The target is an ester cyclase from Halobacteria, with the sequence: MELWTNTMSNNENNETSARRLFKEVWQDHNYQATDELVAKDYVLHDRSMPQGTEWASGPDGYRLMAEMWHGFFDGPVELDQLLPAGEFVVLRWSQTGKLVGEMGSIKPTDEEVTITGIEINRFKDGKIAETWQETGMIPMLTQIGVIPEDLFAPKMPAEN

The starting binder is a nanobody (VHH), with the sequence: EVKLVESGGGLVQPGGSLRLSCAASGGRFRVYAMGWYRQTPGKQRDLVADINPFGAKNYGDSVKGRFTISRDNTKNTVYLQMNSLKPEDTAVYYCARAKGLFSSLSDEDNLYWGQGTQVTVSS

Co-folded model of the target and the binder:
Amino acid sequence: MELWTNTMSNNENNETSARRLFKEVWQDHNYQATDELVAKDYVLHDRSMPQGTEWASGPDGYRLMAEMWHGFFDGPVELDQLLPAGEFVVLRWSQTGKLVGEMGSIKPTDEEVTITGIEINRFKDGKIAETWQETGMIPMLTQIGVIPEDLFAPKMPAEN
Amino acid sequence: EVKLVESGGGLVQPGGSLRLSCAASGGRFRVYAMGWYRQTPGKQRDLVADINPFGAKNYGDSVKGRFTISRDNTKNTVYLQMNSLKPEDTAVYYCARAKGLFSSLSDEDNLYWGQGTQVTVSS
Repeated sequence: MELWTNTMSNNENNETSARRLFKEVWQDHNYQATDELVAKDYVLHDRSMPQGTEWASGPDGYRLMAEMWHGFFDGPVELDQLLPAGEFVVLRWSQTGKLVGEMGSIKPTDEEVTITGIEINRFKDGKIAETWQETGMIPMLTQIGVIPEDLFAPKMPAEN
Repeated sequence: EVKLVESGGGLVQPGGSLRLSCAASGGRFRVYAMGWYRQTPGKQRDLVADINPFGAKNYGDSVKGRFTISRDNTKNTVYLQMNSLKPEDTAVYYCARAKGLFSSLSDEDNLYWGQGTQVTVSS
């Protein structure tokens, strides 16, 4: 009984922390929550970042990650699913808005685009300690013309 | 629009010190790399020092140990503390900000520039 109670209580604590980070930091731009909810040894894993992710370490790194994203993309972010799994909380999210910052060859645009993602968050002592982020960039890059719309389209067989 | 305004230049004797300031406006200061270039007449601009959003600093070889770059995100200002100045440090000093997120100051074609401030080290 005590083991089950502790497991359910830990899941609820991790879920609450994940919802607070999502609401306060990512939706409301209230970055002070990072001091309370992010572990000192926090690390980010995001393979879409060719410069690496060491800069996104600890509470200050988590905050800067959010500030950089908000400098790049502006629009409401939605929490589509939250799946607690012991020490992990998995989030599926979507965001519709405008590119307002420059990153490499990606320039700001006036048209709305949609970006989606999935992140696996590991918690320790009620604080987020580790994230594996997967962000679906292809639809946005296709819409803005960086990737051809027909990249994955079937080809007609060659005529004899 | 991004605007960079340098101050703190002037005339100083060899061995002296100056502190340059660059006030930035027109964007999110906190998330961009900032730095200083210098130029003498007839020569290319040289990167003197830069600081990224995480506080990591780089210096040109000729100024290492004598110059210190810093930033104050609450004042949207980057600083260059120049100690042990030499006649060779005489130049126009330009503040620069990266145009793109995650961009470095080493790409001269992708920077915003200030108007410059003269530093003269002379007896």

The site combines a helical surface of the target, including D60, R63, L64, E67, M68, H70, G71 and F72, with loops that supply M49, Q51, W55, E102 and M103. Both chains are numbered sequentially, without an antibody scheme. All structures and binding effects described here are computed rather than measured. Each design makes one or more swaps in the reference, the best binder up to that point, and is compared with it.

The first design applies R28T/P53I/L101K/F102S to the starting nanobody. R28 in CDR1 rests against target H70 and G71, and P53 in CDR2 against L64 and M68. In CDR3, L101 meets target F72 and M103, while F102 lies among M49, Q51, W55, M68 and M103. With these swaps in place, predicted binding is far weaker than for the reference. No reliable pose emerges. A charge and a small polar group probably suit this largely nonpolar surface poorly, although all three loops change at once.

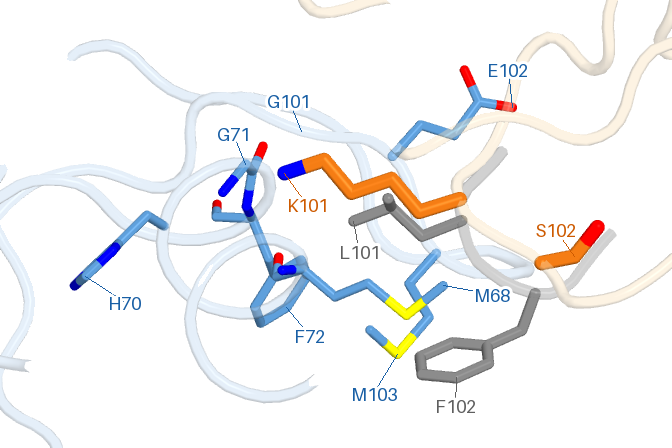
L101K and F102S overlaid on the reference pose near target M68, F72 and M103, with old side chains gray, new ones orange and target residues blue. The close-ups each come from a single predicted structure, whose polar contacts are dashed; the description keeps to bonds found in a majority of the models.

In R30L/V31T/G100M/F102L, the outgoing R30 contacts target L64, V31 contacts E67 and M68, G100 grazes E102, and F102 sits by W55 and the methionines. The predicted result is much poorer binding. The nanobody cannot be placed with confidence. Leucine keeps position 102 hydrophobic but lacks the broad aromatic face, which is one possible cost among several.

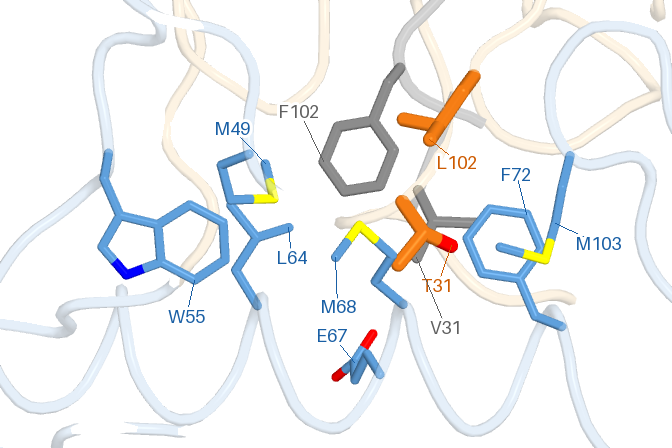
F102L and V31T beside target M49, W55, E67 and M68.

R30Y/K99H/L101V/N110T replaces the arginine on target L64, the leucine on F72 and M103, and two CDR3 residues, K99 and N110, that only skim target E102. Assessed against the target, this design is predicted to bind far less strongly than the reference. Its contacts are uncertain. Valine may be too short to fill the leucine's space, but its effect cannot be separated from the others.

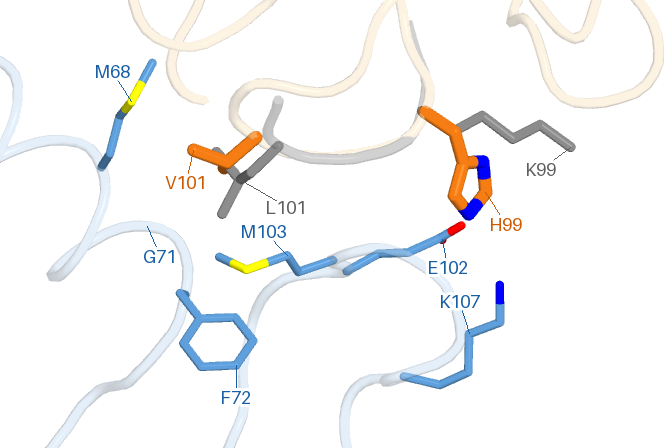
L101V and K99H overlaid on the reference pose near target F72, E102 and M103.

L101I changes only the leucine that lies against target F72 and M103 and shares a backbone hydrogen bond with target E102. With L101I in place, modelled binding is stronger, and this design becomes the reference. Isoleucine keeps those interactions and adds target G71, perhaps because branching nearer the backbone brings a methyl group toward the helix, where glycine leaves room. The gain comes even though binder F54 loses target M68, and binder F102 loses M49 and Q51.

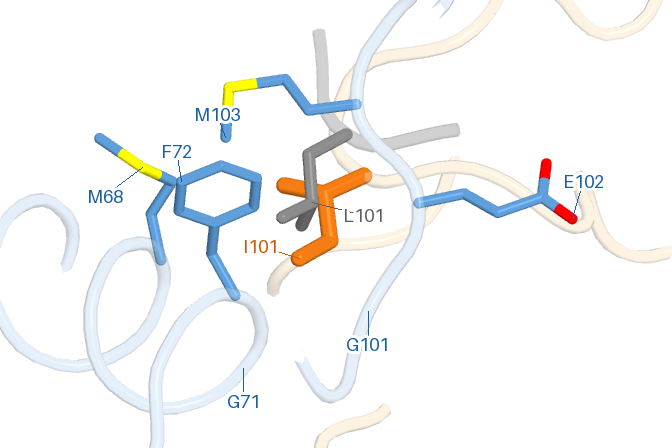
L101I among target G71, F72, E102 and M103.

R30N/K99L removes two positive charges. In the current reference, R30 lies along target L64 and E67, forming a salt bridge with E67 despite the like charge of nearby R63; K99 remains at the fringe of target E102. The computed verdict is much poorer binding. No dependable pose is found. Asparagine is short and neutral, so loss of the salt bridge is a plausible cause.

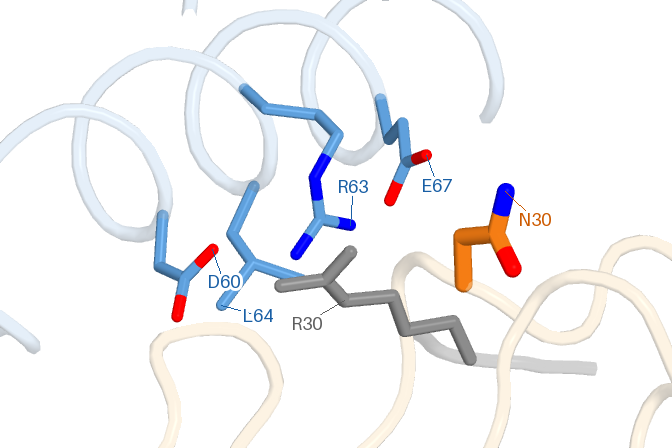
R30N beside target D60, R63, L64 and E67.

R28L puts a leucine where arginine rests on target H70 and G71. The resulting nanobody is expected to bind less strongly than the reference. L28 merely brushes target E67, and the pose shifts: binder F54 regains target M68, F102 picks up M49 and M103, and I101 lets go of M103. These rearrangements apparently fail to make up for the contact that the longer arginine provides.

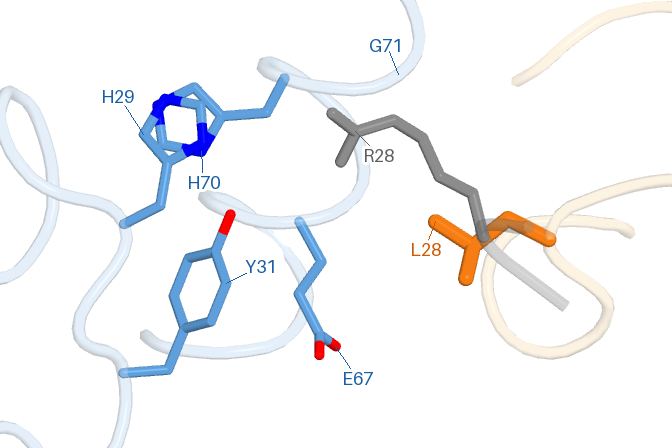
R28L near target E67, H70 and G71.

R28V/R30K/V31R/F54I alters the CDR1 residues that cover the target helix from L64 to G71, together with F54, which touches target W55 and L64. With these swaps in place, predicted binding falls far below that of the reference. The model settles on no convincing arrangement. Lysine preserves the charge at 30 and CDR1 keeps its net charge, which suggests that charge there is not sufficient by itself.

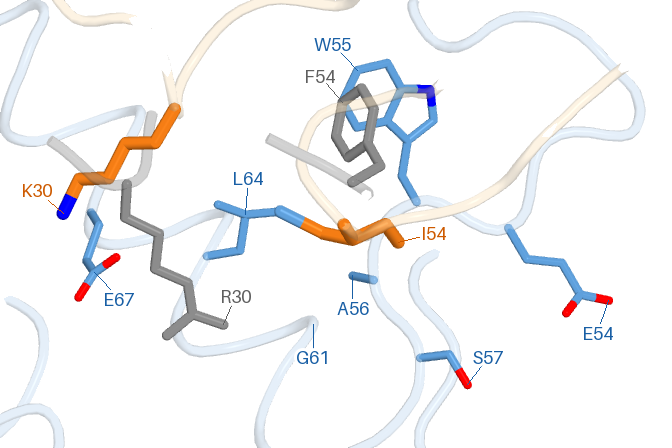
F54I and R30K near target W55, G61, L64 and E67.

R28T, now on its own, again replaces the arginine lying over target H70 and G71. The prediction for R28T is much poorer binding. Threonine makes only a glancing contact with target E67. Since a hydrophobic and a small polar replacement both lose the same contacts, the position probably needs arginine's reach, though its charge may also matter.

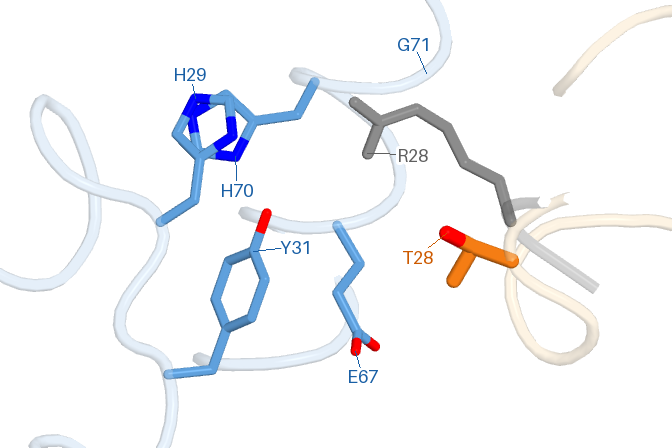
R28T near target E67, H70 and G71.

R30Y exchanges the arginine that contacts target L64 and pairs with E67 for an aromatic residue. This design is computed to bind the target far less strongly than the reference. It yields no trustworthy pose. Tyrosine could in principle cover a leucine, but it offers neither a positive charge nor a flexible chain, and either lack could explain the loss.

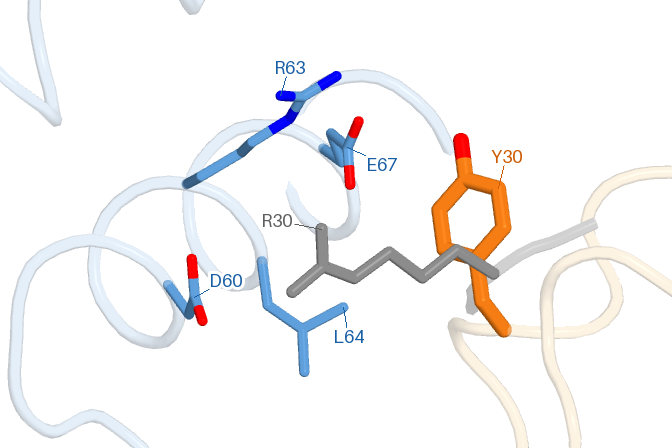
R30Y beside target D60, R63, L64 and E67.

R30Y/F54L/I101R/F102W combines that swap with changes to three hydrophobic residues: F54 on target W55 and L64, I101 on G71, F72 and M103, and F102 on W55 and M68. With all four in place, modelled binding is far weaker than for the reference. The new contacts cannot be assigned. R30Y is already damaging alone, so little can be inferred about its companions.

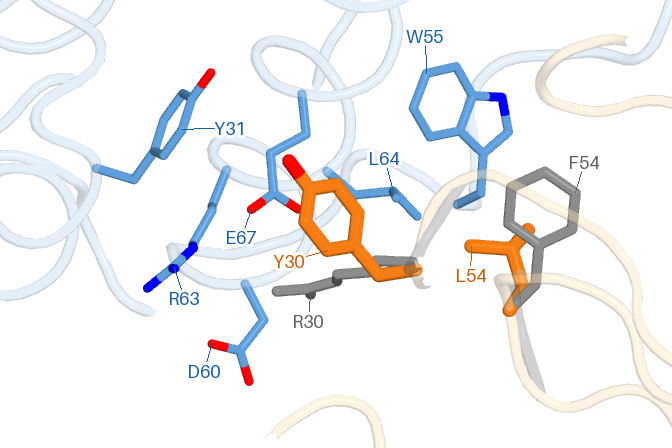
R30Y and F54L overlaid on the reference pose near target W55, D60, L64 and E67.

R28F/R30P/F54I/G100L replaces both CDR1 arginines on the target helix, the phenylalanine against target W55 and L64, and the glycine at the edge of target E102. The predicted outcome is much poorer binding. No well-defined complex results. Beyond the loss of the arginines, adding a proline and removing a glycine may restrict the shapes these loops can adopt.

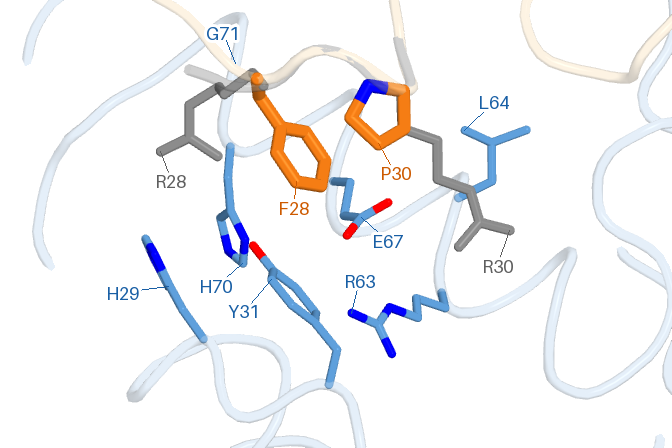
R28F and R30P overlaid on the reference pose near target L64, E67, H70 and G71.

D109E lengthens an acidic CDR3 residue that has no lasting contact with the target. The design is predicted to bind about as strongly as the reference, and the swap is not carried forward. Glutamate likewise finds no stable partner, consistent with a conservative change outside the contact surface.

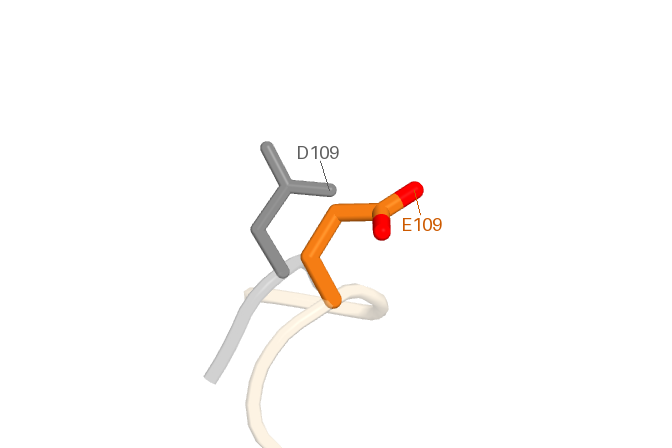
D109E, with no target residue close enough to be drawn.

R30N alone removes the arginine that lies on target L64 and bridges to E67, this time leaving binder K99 intact. With R30N in place, computed binding is far weaker than for the reference. The pose is again unresolved. This swap is therefore enough to account for the R30N/K99L result. Together with R30Y, it suggests that a hydrogen-bonding side chain cannot stand in for a long, positively charged one here.

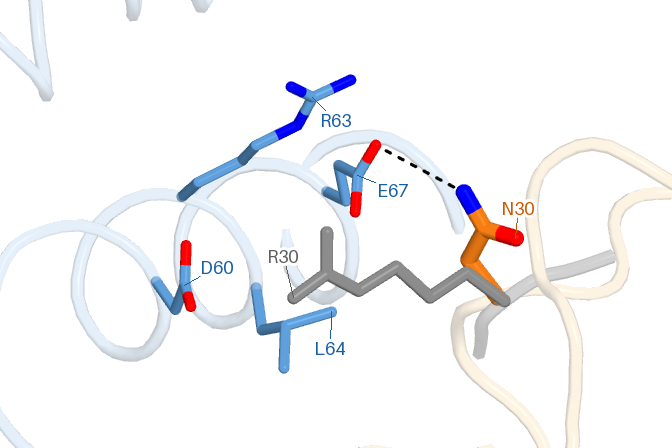
R30N with target D60, R63, L64 and E67.

V31I/A56K enlarges the valine against target E67 and M68 and puts a lysine at binder position 56, where alanine makes no regular target contact. The prediction is improved binding, and both swaps join L101I in the new reference. I31 keeps the valine's partners, while K56 engages nothing consistently. Elsewhere, binder P53 and F54 gain contact with target M68, and F102 with M49. The extra carbon at 31 may tighten the fit around M68, although lysine could help through longer-range attraction to this acidic target; neither swap is tested alone.

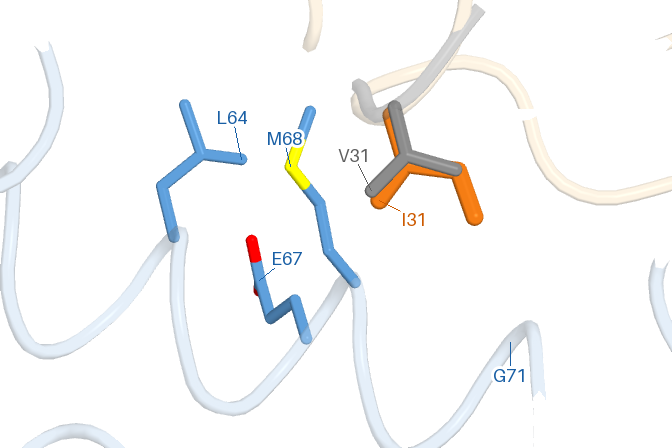
V31I beside target L64, E67, M68 and G71.

I31L/F54M moves the branch point of the residue on target E67 and M68, and replaces the ring on target W55, L64 and M68 with a flexible chain. This nanobody is expected to bind far less strongly than the reference. Its placement is too uncertain to read contacts from. Both swaps preserve hydrophobicity, so side-chain shape seems to matter at one or both positions.

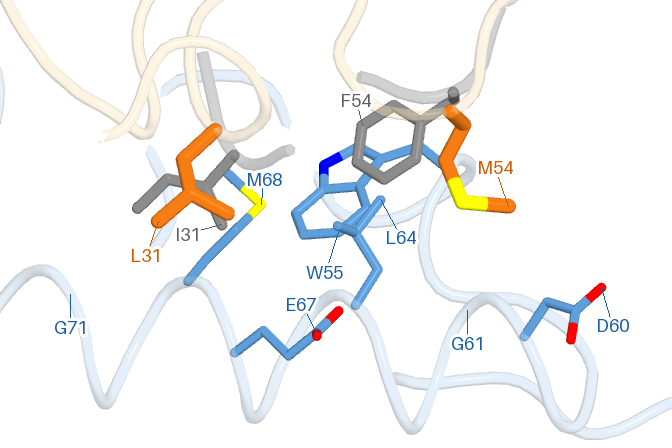
F54M and I31L near target W55, L64, E67 and M68.

F54R/K57I/I101L/S103T changes F54, on target W55, L64 and M68, and returns I101, now on target M68, G71 and F72, to leucine. Binder K57 and S103 have no persistent target contacts. With these swaps in place, predicted binding is stronger, and the design becomes the reference.

R54 still lies against target W55 and L64, and adds a salt bridge to D60 and hydrogen bonds to the target backbone at W55 and S57. L101 contacts target M68, F72 and M103 and retains the backbone bond to E102, while binder I57 and T103 remain unengaged. Arginine appears well suited to this border between nonpolar and acidic surface, since its aliphatic stem can pack while its guanidinium group reaches polar partners. That is the likeliest source of the gain, though no design isolates it.

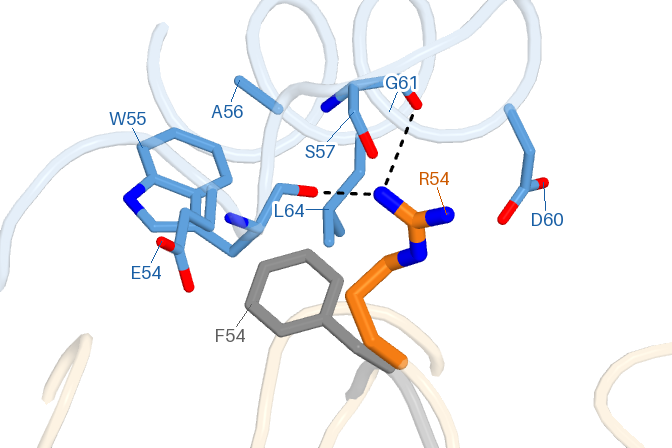
F54R among target W55, S57, D60 and L64.

R28G/R54Y/K99N/N110L replaces the arginine on target H70 and G71, the arginine engaging target W55, S57, D60 and L64, and two residues in marginal contact with target E102. The computed result is much poorer binding. No credible pose is obtained. Glycine has no side chain to reach the helix and tyrosine cannot form the salt bridge to D60, so either swap could contribute.

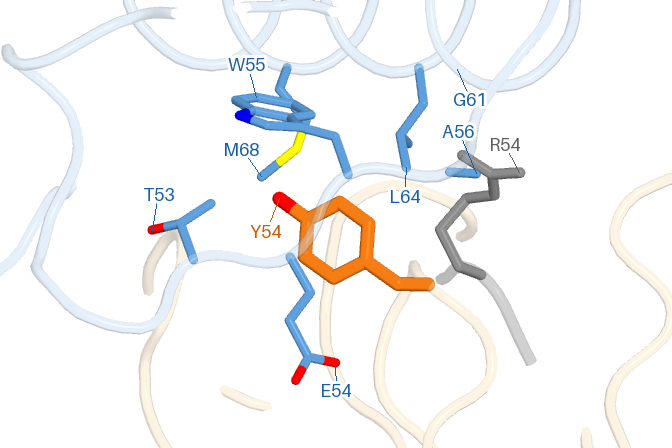
R54Y near target W55, G61, L64 and M68.

The best design overall thus carries V31I/F54R/A56K/K57I/S103T relative to the start, with position 101 back at leucine. It is predicted to bind far more strongly than the starting nanobody, and its interface is modelled with confidence.

Its sequence is: EVKLVESGGGLVQPGGSLRLSCAASGGRFRIYAMGWYRQTPGKQRDLVADINPRGKINYGDSVKGRFTISRDNTKNTVYLQMNSLKPEDTAVYYCARAKGLFTSLSDEDNLYWGQGTQVTVSS

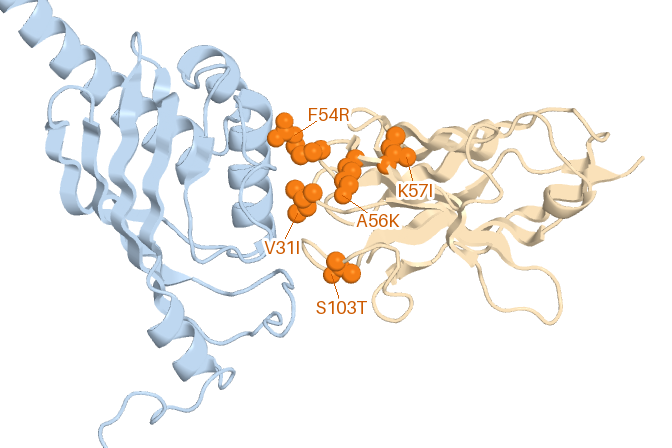
The whole final complex, with the target pale blue, the binder pale orange and the side chains that differ from the start as orange spheres.

For this target, the predictions favor a hydrophobic center bordered by arginines. At the center, binder I31, P53, L101 and F102 surround target M68. Position 31 is well served by a beta-branched nonpolar residue, and position 101 by leucine or isoleucine, with its side chain on target F72 and its backbone bonded to E102. Every improved design keeps P53 and the ring of F102, which in the best design spans target M49, Q51, W55, M68 and M103, although neither is ever swapped alone.

At the border, the predictions favor binder R28 reaching target H70 and G71, R30 pairing with D60 and E67, and R54 linking D60 to the backbone of the W55 loop. The clearest changes to avoid are shorter, neutral residues at 28 and loss of the positive charge at 30, since single swaps at each lower predicted binding. With less certainty, the predictions also argue against polar or charged residues at binder positions 101 and 102, and against assuming that one hydrophobic shape can replace another around target M68.